# Editing a nanobody against ribosomal protein bS20

The target was bS20, a protein of the small ribosomal subunit, from a bacterium of the PVC group.

Target sequence: MAEEKSEKNKKTRRPSPLKRDIQDERRRLHNKQFRSRVRTTIRVLQEALQASDKAKHTEMLSELFSLMDKGVKTGVFKQNKADRTKSRFAKTA

The binder was a 125-residue nanobody, numbered sequentially along its chain rather than by an antibody scheme.

Starting design: QVQLQESGGGLVQPGGSLRLSCAASGLIDDIIYMGWFRQAPGKEREFVAMIVVMIDIPDYADSVKGRFTISRDNGKNTVYLQMDSLKPEDTAVYYCAAVRDIGVPFRNSEEIDSWGQGTQVTVSS

Co-folded model of the target and the binder:
Amino acid sequence: MAEEKSEKNKKTRRPSPLKRDIQDERRRLHNKQFRSRVRTTIRVLQEALQASDKAKHTEMLSELFSLMDKGVKTGVFKQNKADRTKSRFAKTA
Amino acid sequence: QVQLQESGGGLVQPGGSLRLSCAASGLIDDIIYMGWFRQAPGKEREFVAMIVVMIDIPDYADSVKGRFTISRDNGKNTVYLQMDSLKPEDTAVYYCAAVRDIGVPFRNSEEIDSWGQGTQVTVSS
Repeated sequence: MAEEKSEKNKKTRRPSPLKRDIQDERRRLHNKQFRSRVRTTIRVLQEALQASDKAKHTEMLSELFSLMDKGVKTGVFKQNKADRTKSRFAKTA
Repeated sequence: QVQLQESGGGLVQPGGSLRLSCAASGLIDDIIYMGWFRQAPGKEREFVAMIVVMIDIPDYADSVKGRFTISRDNGKNTVYLQMDSLKPEDTAVYYCAAVRDIGVPFRNSEEIDSWGQGTQVTVSS
């Protein structure tokens, strides 16, 4: 007559292995894309220096500083490395 | 100036591995890029890999991506090129290069002024 007591749903809330794999892949992709953006920003900054394009140089230097700060915040690189990078490229201004 | 000393070249069978080293000395505090070019007989020197020394961000030529890994030791500007899954097409003299001038990109060998002596890598049966 009565249905089973198995309706007592004690649902565990921990992520499944598949869900964790998806989150890990998104983090790896984000970090790969971030590092690629840093390389591109440095390359464009260097190209602006060689072309004597001061407006583009200023724009890219500002972008590089922002990326250094983001990289420290997200753990891609340590504060000391970011600070050295900013200092080296600031001398081109 | 910067002096560069390569080591680790040799003869290896296809599919094998080698690890190149390049130690920098002299005015090393200002090095911005270090990396590797290679030159096969009768060809121009071509970019292989580089690392942005300040933040350890690597870049690779498409022909070696996934097979070669560039890395750097802490504080003593020594870079390594781990070469896996070697092919006969990888046969070349491998040159270490360094850039101190922030306005000089690493990808154009004509603008680079600091080179090692080269180390031979031969991939043959």

The site was mostly helical. It included the target's basic Arg35, Arg39, Arg43, Lys81, Arg84 and Arg88, polar Gln46, Gln50, Thr85 and Thr92, and nonpolar Val38, Ile42, Leu49, Met68, Phe77 and Phe89.

All structures and outcomes here were model predictions, and none was tested experimentally. Each step edited the baseline, meaning the best binder up to that point.

## Step 1: V52I

Val52 in the binder's CDR2 only grazed target Ile42. Should V52I be adopted, the target was predicted to be held more tightly.

Ile52 still brushed target Ile42 and also reached Arg39. Its extra methylene may have filled a little spare room while preserving the branched, nonpolar shape. The variant became the baseline.

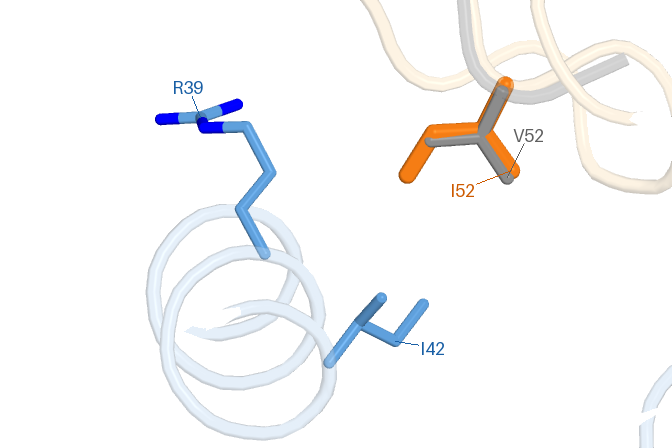
V52I near target Arg39 and Ile42, with the old side chain in gray, the new one in orange and target residues in blue. The close-ups each come from a single predicted structure, whose polar contacts are dashed; some don't hold up in repeat predictions, and the text doesn't count them.

## Step 2: D29S, Y33L, D59G

In CDR1, Asp29 made a backbone hydrogen bond with target Arg84, and Tyr33 lay against Gln46 and hydrogen-bonded to it. Asp59 in CDR2 formed salt bridges with target Arg39 and Arg43. This variant's predicted binding was far weaker than the baseline's.

It could not be placed reliably on the target. Removing acidic groups from a basic site, along with the tyrosine hydroxyl, was a plausible cause. The baseline stayed.

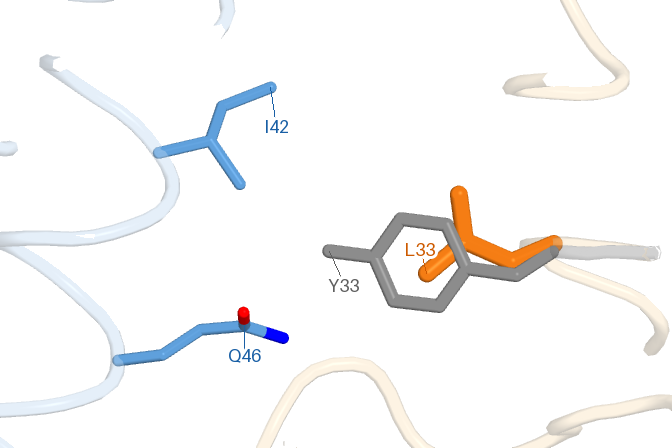
Y33L overlaid on the earlier pose, with target Ile42 and Gln46.

## Step 3: Y33T, I57Y

Binder Tyr33 engaged target Gln46, while Ile57 in CDR2 rested against target Arg35, Val38 and Arg39. The computed effect on binding was strongly unfavorable.

No trustworthy arrangement emerged, and both edits were dropped. Threonine may have been too short to replace tyrosine at 33, or tyrosine too bulky at 57.

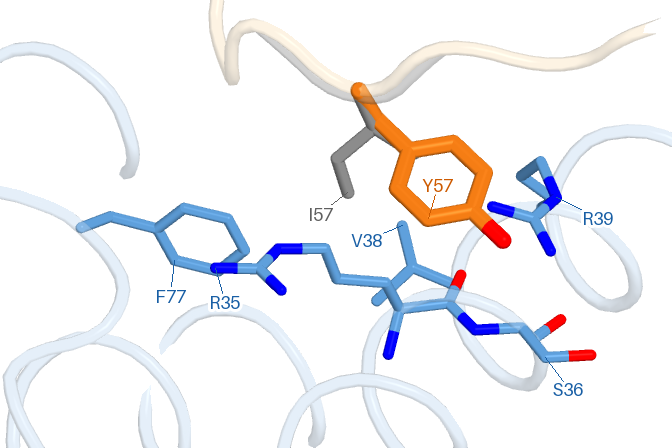
I57Y overlaid on the earlier pose, with target Arg35, Val38, Arg39 and Phe77.

## Step 4: M54I, G103A, V104I

Met54 in CDR2 lay against target Thr85 and Arg88. In CDR3, Gly103 skimmed target Gln46, Leu49 and Gln50, and Val104 skimmed Gln46. When these edits were introduced, predicted binding held about steady.

Ile54 shifted to target Lys81 and Arg84, Ala103 stayed peripheral, and Ile104 made a backbone hydrogen bond with Gln46. Binder Ile55 lost contact with target Met68. Gains and losses apparently balanced, and the baseline was retained.

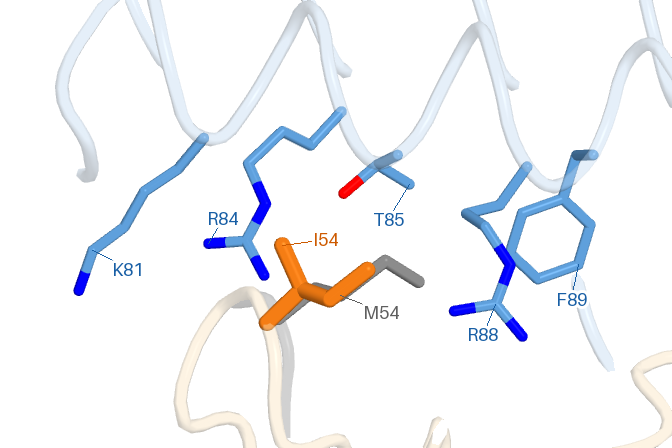
M54I with target Lys81, Arg84, Thr85 and Arg88.

## Step 5: P58T, G103R, R107Y

Binder Pro58 made a backbone hydrogen bond with target Arg39, and Gly103 sat loosely by Gln46, Leu49 and Gln50. Arg107 in CDR3 lay close to the like-charged target Arg43. Together, the edits were predicted to stabilize the complex.

Thr58 kept the backbone bond and Arg103 remained a glancing contact. Tyr107 settled against target Arg43, and binder Pro105 gained contact with Gln46. Replacing charge repulsion with an aromatic ring beside an arginine was the likeliest explanation, although R107Y was never tried alone. All three edits were carried forward.

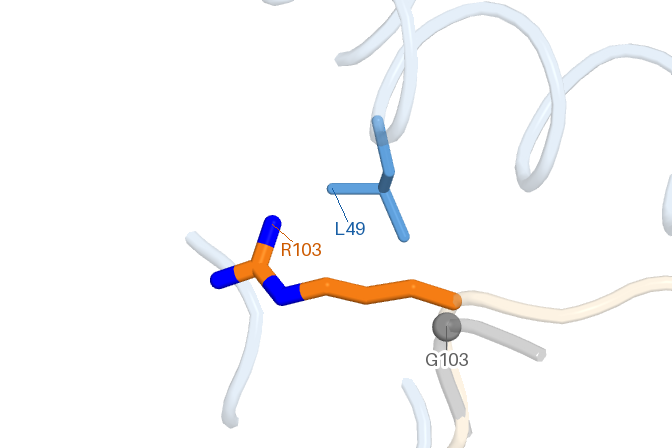
G103R beside target Leu49.

## Step 6: M54D, I102V

Binder Met54 lay along target Arg84, Thr85 and Arg88. Ile102 in CDR3 nestled against target Arg88, Phe89 and Thr92, with a backbone hydrogen bond to Gln46. Following these edits, the modelled complex was about equally stable.

Asp54 formed salt bridges with target Arg84 and Arg88, but Val102 fell short of Thr92, and binder Asp56 lost its salt bridge to Lys81. Better charge pairing may have offset poorer nonpolar contact. Neither edit was kept.

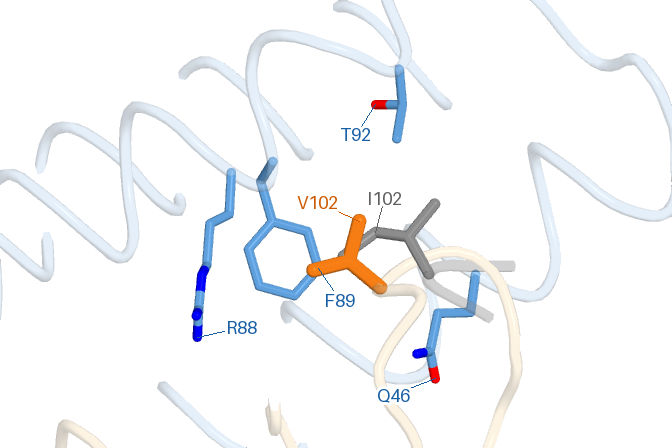
I102V with target Gln46, Arg88, Phe89 and Thr92.

## Step 7: I32Y, I52N

Ile32 in CDR1 leaned on target Arg88, and binder Ile52 brushed target Ile42. With these edits, the target was expected to be held far more weakly.

The model found no dependable binding position. A large ring at 32 could have crowded the interface, while asparagine at 52 put a polar amide beside a nonpolar target residue. Both were discarded.

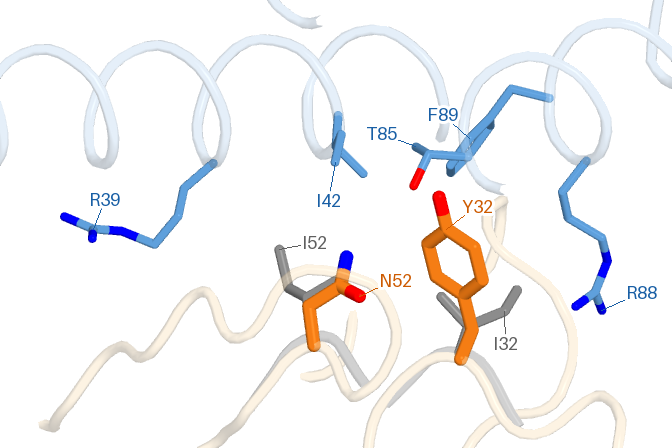
I32Y and I52N overlaid on the earlier pose, with target Arg39, Ile42, Arg88 and Phe89.

## Step 8: I32L, M50I, I55N

Binder Ile32 contacted target Arg88. In CDR2, Met50 contacted target Arg39, and Ile55 sat against Met68 and Phe77. Modelled binding of this variant was much weaker than that of the baseline.

Its placement was uncertain, and it was set aside. I55N was a reasonable suspect, since an amide is costly to bury against methionine and phenylalanine, but the other edits could have contributed.

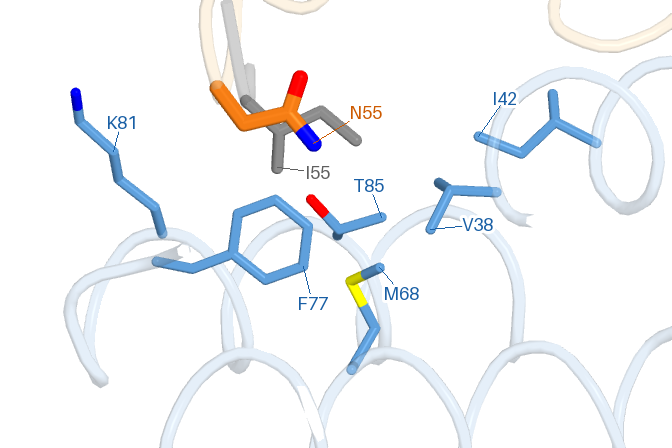
I55N overlaid on the earlier pose, with target Met68, Phe77, Lys81 and Thr85.

## Step 9: D30V, D59N, P105V

Asp30 in CDR1 made a backbone hydrogen bond with target Arg88. Binder Asp59 paired with target Arg39, and Pro105 rested on Gln46. The predicted effect on binding was heavily unfavorable.

No reliable complex was obtained, so the baseline stood. Asparagine resembles aspartate in shape but cannot form a salt bridge. Lost negative charge may have been responsible, as may the loss of proline's restraint on CDR3.

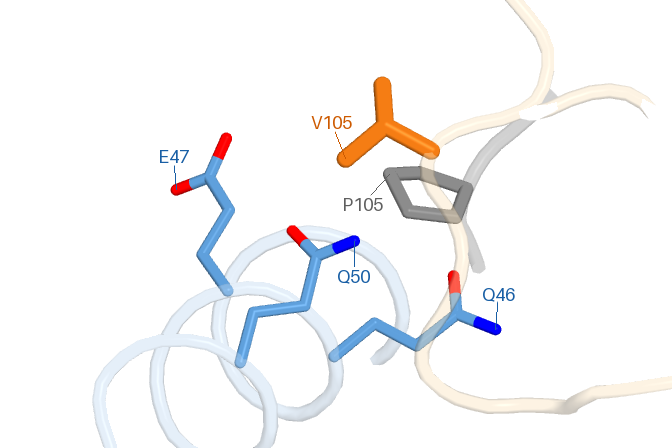
P105V overlaid on the earlier pose, with target Gln46, Glu47 and Gln50.

## Step 10: I102V

Binder Ile102 spanned target Arg88, Phe89 and Thr92. When I102V alone was introduced, predicted binding declined.

Val102 kept the backbone bond to target Gln46 but again missed Thr92. Binder Arg103 moved against that threonine, while Tyr33 and Pro105 lost close contact with Gln46. Valine was probably too small for this spot, and it was rejected. The comparison with step 6 suggested that M54D had compensated for it there.

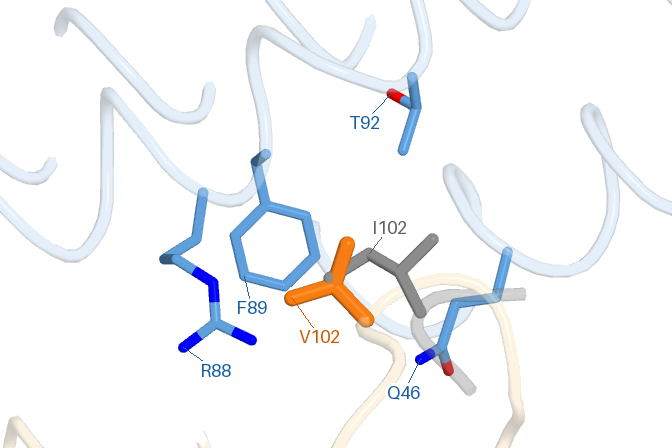
I102V with target Gln46, Arg88, Phe89 and Thr92.

## Step 11: D59L, R103Y, Y107D

Binder Asp59 formed a salt bridge with target Arg39, Arg103 skirted Gln46, Leu49 and Gln50, and Tyr107 lay against Arg43. The combination was computed to destabilize the complex severely.

The binding geometry could not be established, and nothing was carried forward. Leucine could not supply the charge pairing at 59, though the accompanying CDR3 edits left the cause open.

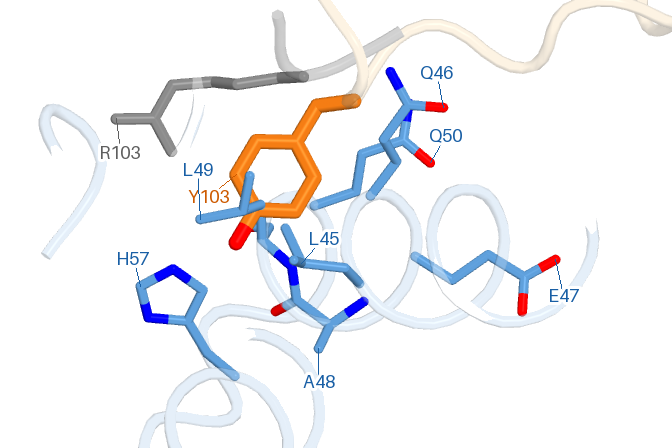
R103Y overlaid on the earlier pose, with target Gln46, Leu49, Gln50 and His57.

## Step 12: M54D, V104T, P105N

Binder Met54 contacted target Arg84, Thr85 and Arg88. Val104 made a backbone hydrogen bond with target Gln46, and Pro105 rested on the same residue. After these edits, predicted stability was essentially unchanged.

Asp54 again paired with target Arg84 and Arg88, whereas Thr104 only grazed Gln46 and Asn105 only grazed Gln50. A looser CDR3 may have cancelled the benefit of the salt bridges. The baseline remained.

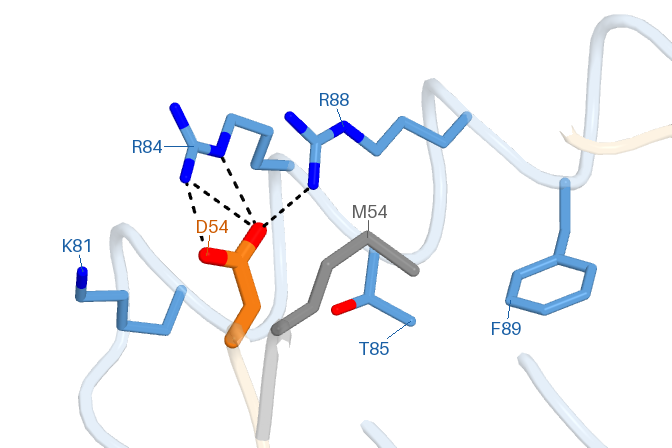
M54D with target Lys81, Arg84, Thr85 and Arg88.

## Step 13: D30R, Y33K, R100K

Binder Asp30 and CDR3's Arg100 made backbone hydrogen bonds with target Arg88, while Tyr33 engaged Gln46. Were these edits adopted, the predicted hold on the target would be far weaker.

No convincing placement was found. D30R and Y33K added positive charge facing an arginine-rich surface, so repulsion was plausible, as was the loss of the tyrosine contact. The edits were dropped.

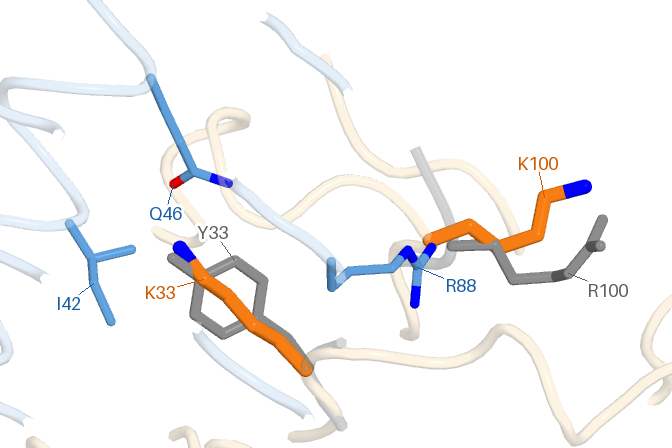
Y33K and R100K overlaid on the earlier pose, with target Ile42, Gln46 and Arg88.

## Step 14: D29T, R103W

Binder Asp29 lightly touched target Arg84, and Arg103 lightly touched Gln46, Leu49 and Gln50. This variant's computed binding fell far below the baseline's.

Thr29 made no persistent contact, while Trp103 lay against target Leu49 and made a backbone hydrogen bond with Gln50. These contacts did not explain so large a drop, although Asp29's charge might have mattered at a distance. The variant was discarded.

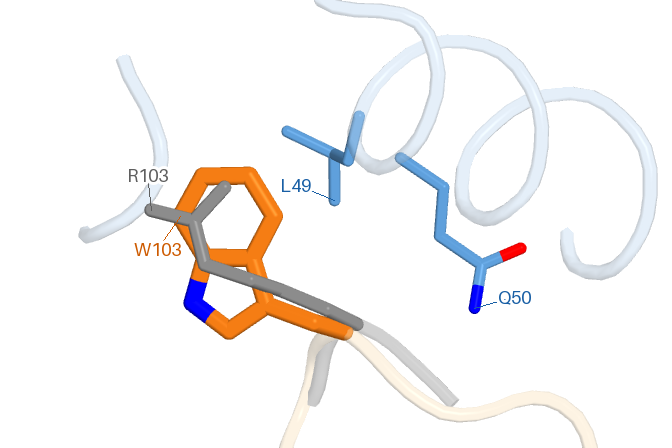
R103W with target Leu49 and Gln50.

## Step 15: T58N, D59E, R103Y

Binder Thr58 and Asp59 held target Arg39 through a backbone hydrogen bond and a salt bridge, respectively. Arg103 sat loosely near target Gln46, Leu49 and Gln50. The modelled effect on binding was sharply unfavorable.

Asn58 preserved the backbone bond, and Tyr103 gained contact with target Leu49 and a backbone bond to Gln50. Glu59 still touched Arg39 but formed no salt bridge, suggesting that side-chain length mattered as well as charge. The ring at 103 could also have been at fault. The baseline was kept.

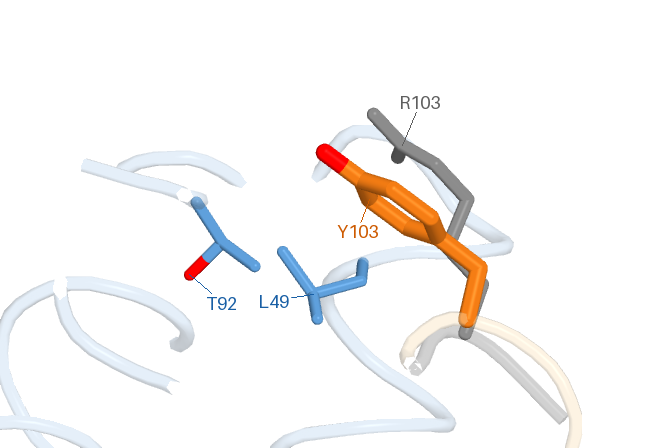
R103Y with target Leu49 and Thr92.

## Step 16: I102L, Y107D

Binder Ile102 contacted target Arg88, Phe89 and Thr92, and Tyr107 lay against Arg43. With both edits in place, predicted binding declined.

Leu102 kept target Phe89 and Thr92 but lost Arg88. Asp107 formed a salt bridge with Arg43, while binder Pro105 lost contact with Gln46. The new charge pair apparently did not make up for the poorer fit, and neither edit was retained.

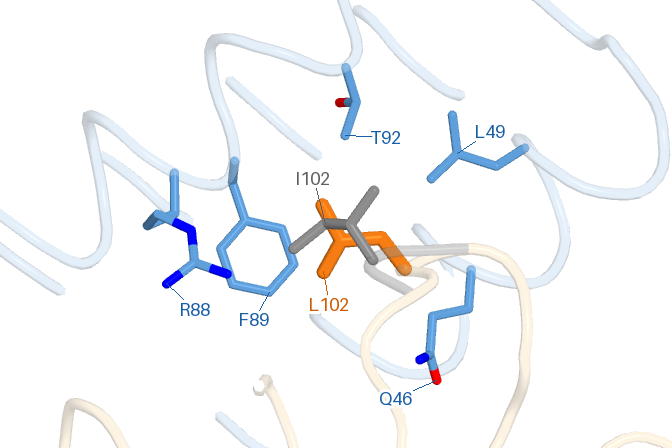
I102L with target Gln46, Arg88, Phe89 and Thr92.

## Step 17: I32L, M54D

Binder Ile32 leaned on target Arg88, and Met54 lay along Arg84, Thr85 and Arg88. The pair was predicted to stabilize the complex.

Leu32 now contacted target Phe89, and Asp54 formed salt bridges with Arg84 and Arg88. Binder Asp30 also paired with Arg84, although Asp56 lost its pairing with Lys81. Unlike in steps 6 and 12, M54D came with CDR3 unedited, which may have let its benefit show. Leu32 could also have helped by matching a nonpolar side chain to a phenylalanine. Both edits entered the baseline.

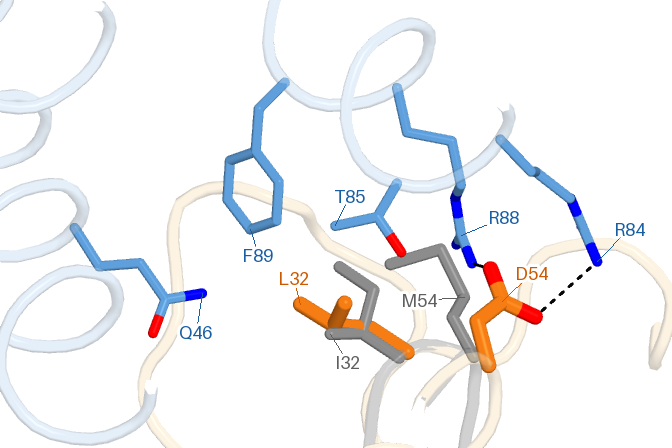
M54D and I32L with target Arg84, Thr85, Arg88 and Phe89.

## Step 18: I57Y, R103S

Binder Ile57 sat among target Arg35, Val38, Arg39 and Phe77, and Arg103 made a backbone hydrogen bond with Gln50. Following these edits, the modelled complex was far less stable.

As in step 3, a variant carrying I57Y could not be positioned with confidence. Crowding by the ring was the shared suspect, though it was never isolated. The baseline stood.

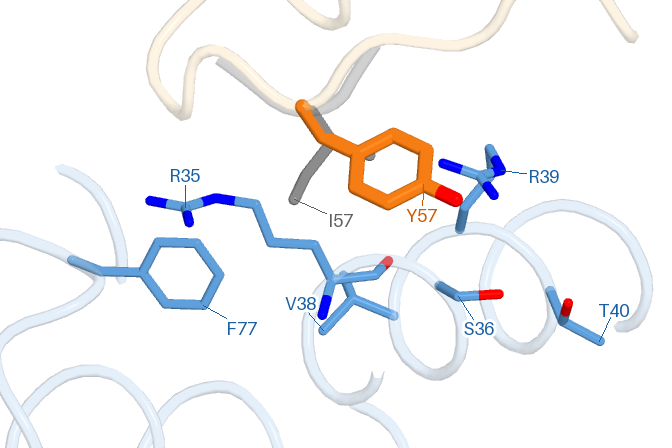
I57Y overlaid on the earlier pose, with target Arg35, Val38, Arg39 and Phe77.

## Step 19: L32I, I102V, R103G

Binder Leu32 contacted target Phe89, Ile102 spanned Arg88, Phe89 and Thr92, and Arg103 made its backbone bond with Gln50. With these edits, the target was predicted to be held more weakly.

Ile32 returned to target Arg88, Val102 lost Thr92, and Gly103 lost the bond to Gln50. Binder Asp30 no longer paired with Arg84. The decline agreed with I102V's effect alone, so the cost of the two reversions was unclear. The edits were not kept.

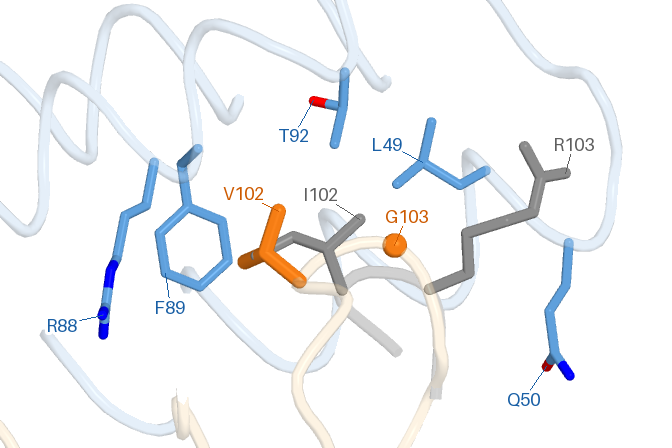
I102V and R103G with target Leu49, Gln50, Arg88, Phe89 and Thr92.

## The best design

The step 17 baseline was best overall, carrying I32L, V52I, M54D, P58T, G103R and R107Y. Its predicted binding was far better than the starting design's, and its interface was modelled with confidence.

Final design: QVQLQESGGGLVQPGGSLRLSCAASGLIDDILYMGWFRQAPGKEREFVAMIIVDIDITDYADSVKGRFTISRDNGKNTVYLQMDSLKPEDTAVYYCAAVRDIRVPFYNSEEIDSWGQGTQVTVSS

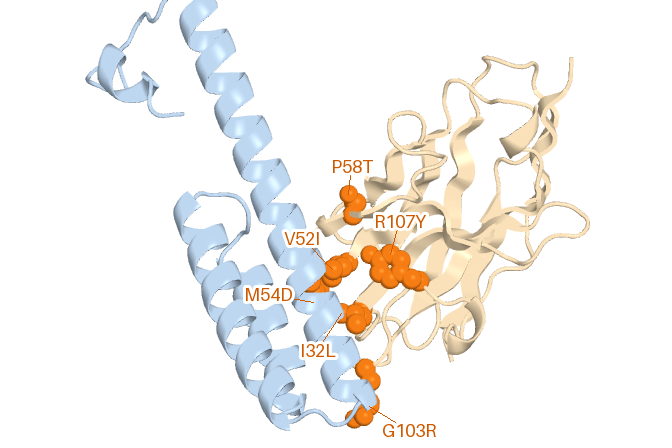
The final complex, with the target in pale blue, the binder in pale orange and side chains that differ from the start as orange spheres.

## What this target wants from a binder

The predictions favored well-placed negative charge: binder Asp54 between target Arg84 and Arg88, Asp30 by Arg84, and Asp59 by Arg39. Beside target Arg43, they favored a design with tyrosine at 107, and an acid there came with no net gain.

They also favored branched nonpolar side chains of the right size. Binder Ile102 fitted target Arg88, Phe89 and Thr92, Leu32 met Phe89, and Ile52 lay near Ile42. Ile55 covered target Met68 and Phe77, and Ile57 sat by Val38 and the neighboring arginines. Binder Tyr33 and the CDR3 backbone at 102 to 104 supplied hydrogen bonds to target Gln46 and Gln50.

The predictions disfavored shortening Ile102. They also disfavored variants that replaced Tyr33 or Asp59, put aromatic rings at 32, 57 or 103, placed asparagine at 52 or 55, or added positive charge to CDR1. Those warnings came from combined edits, so they were less certain than the single-edit results at 52 and 102.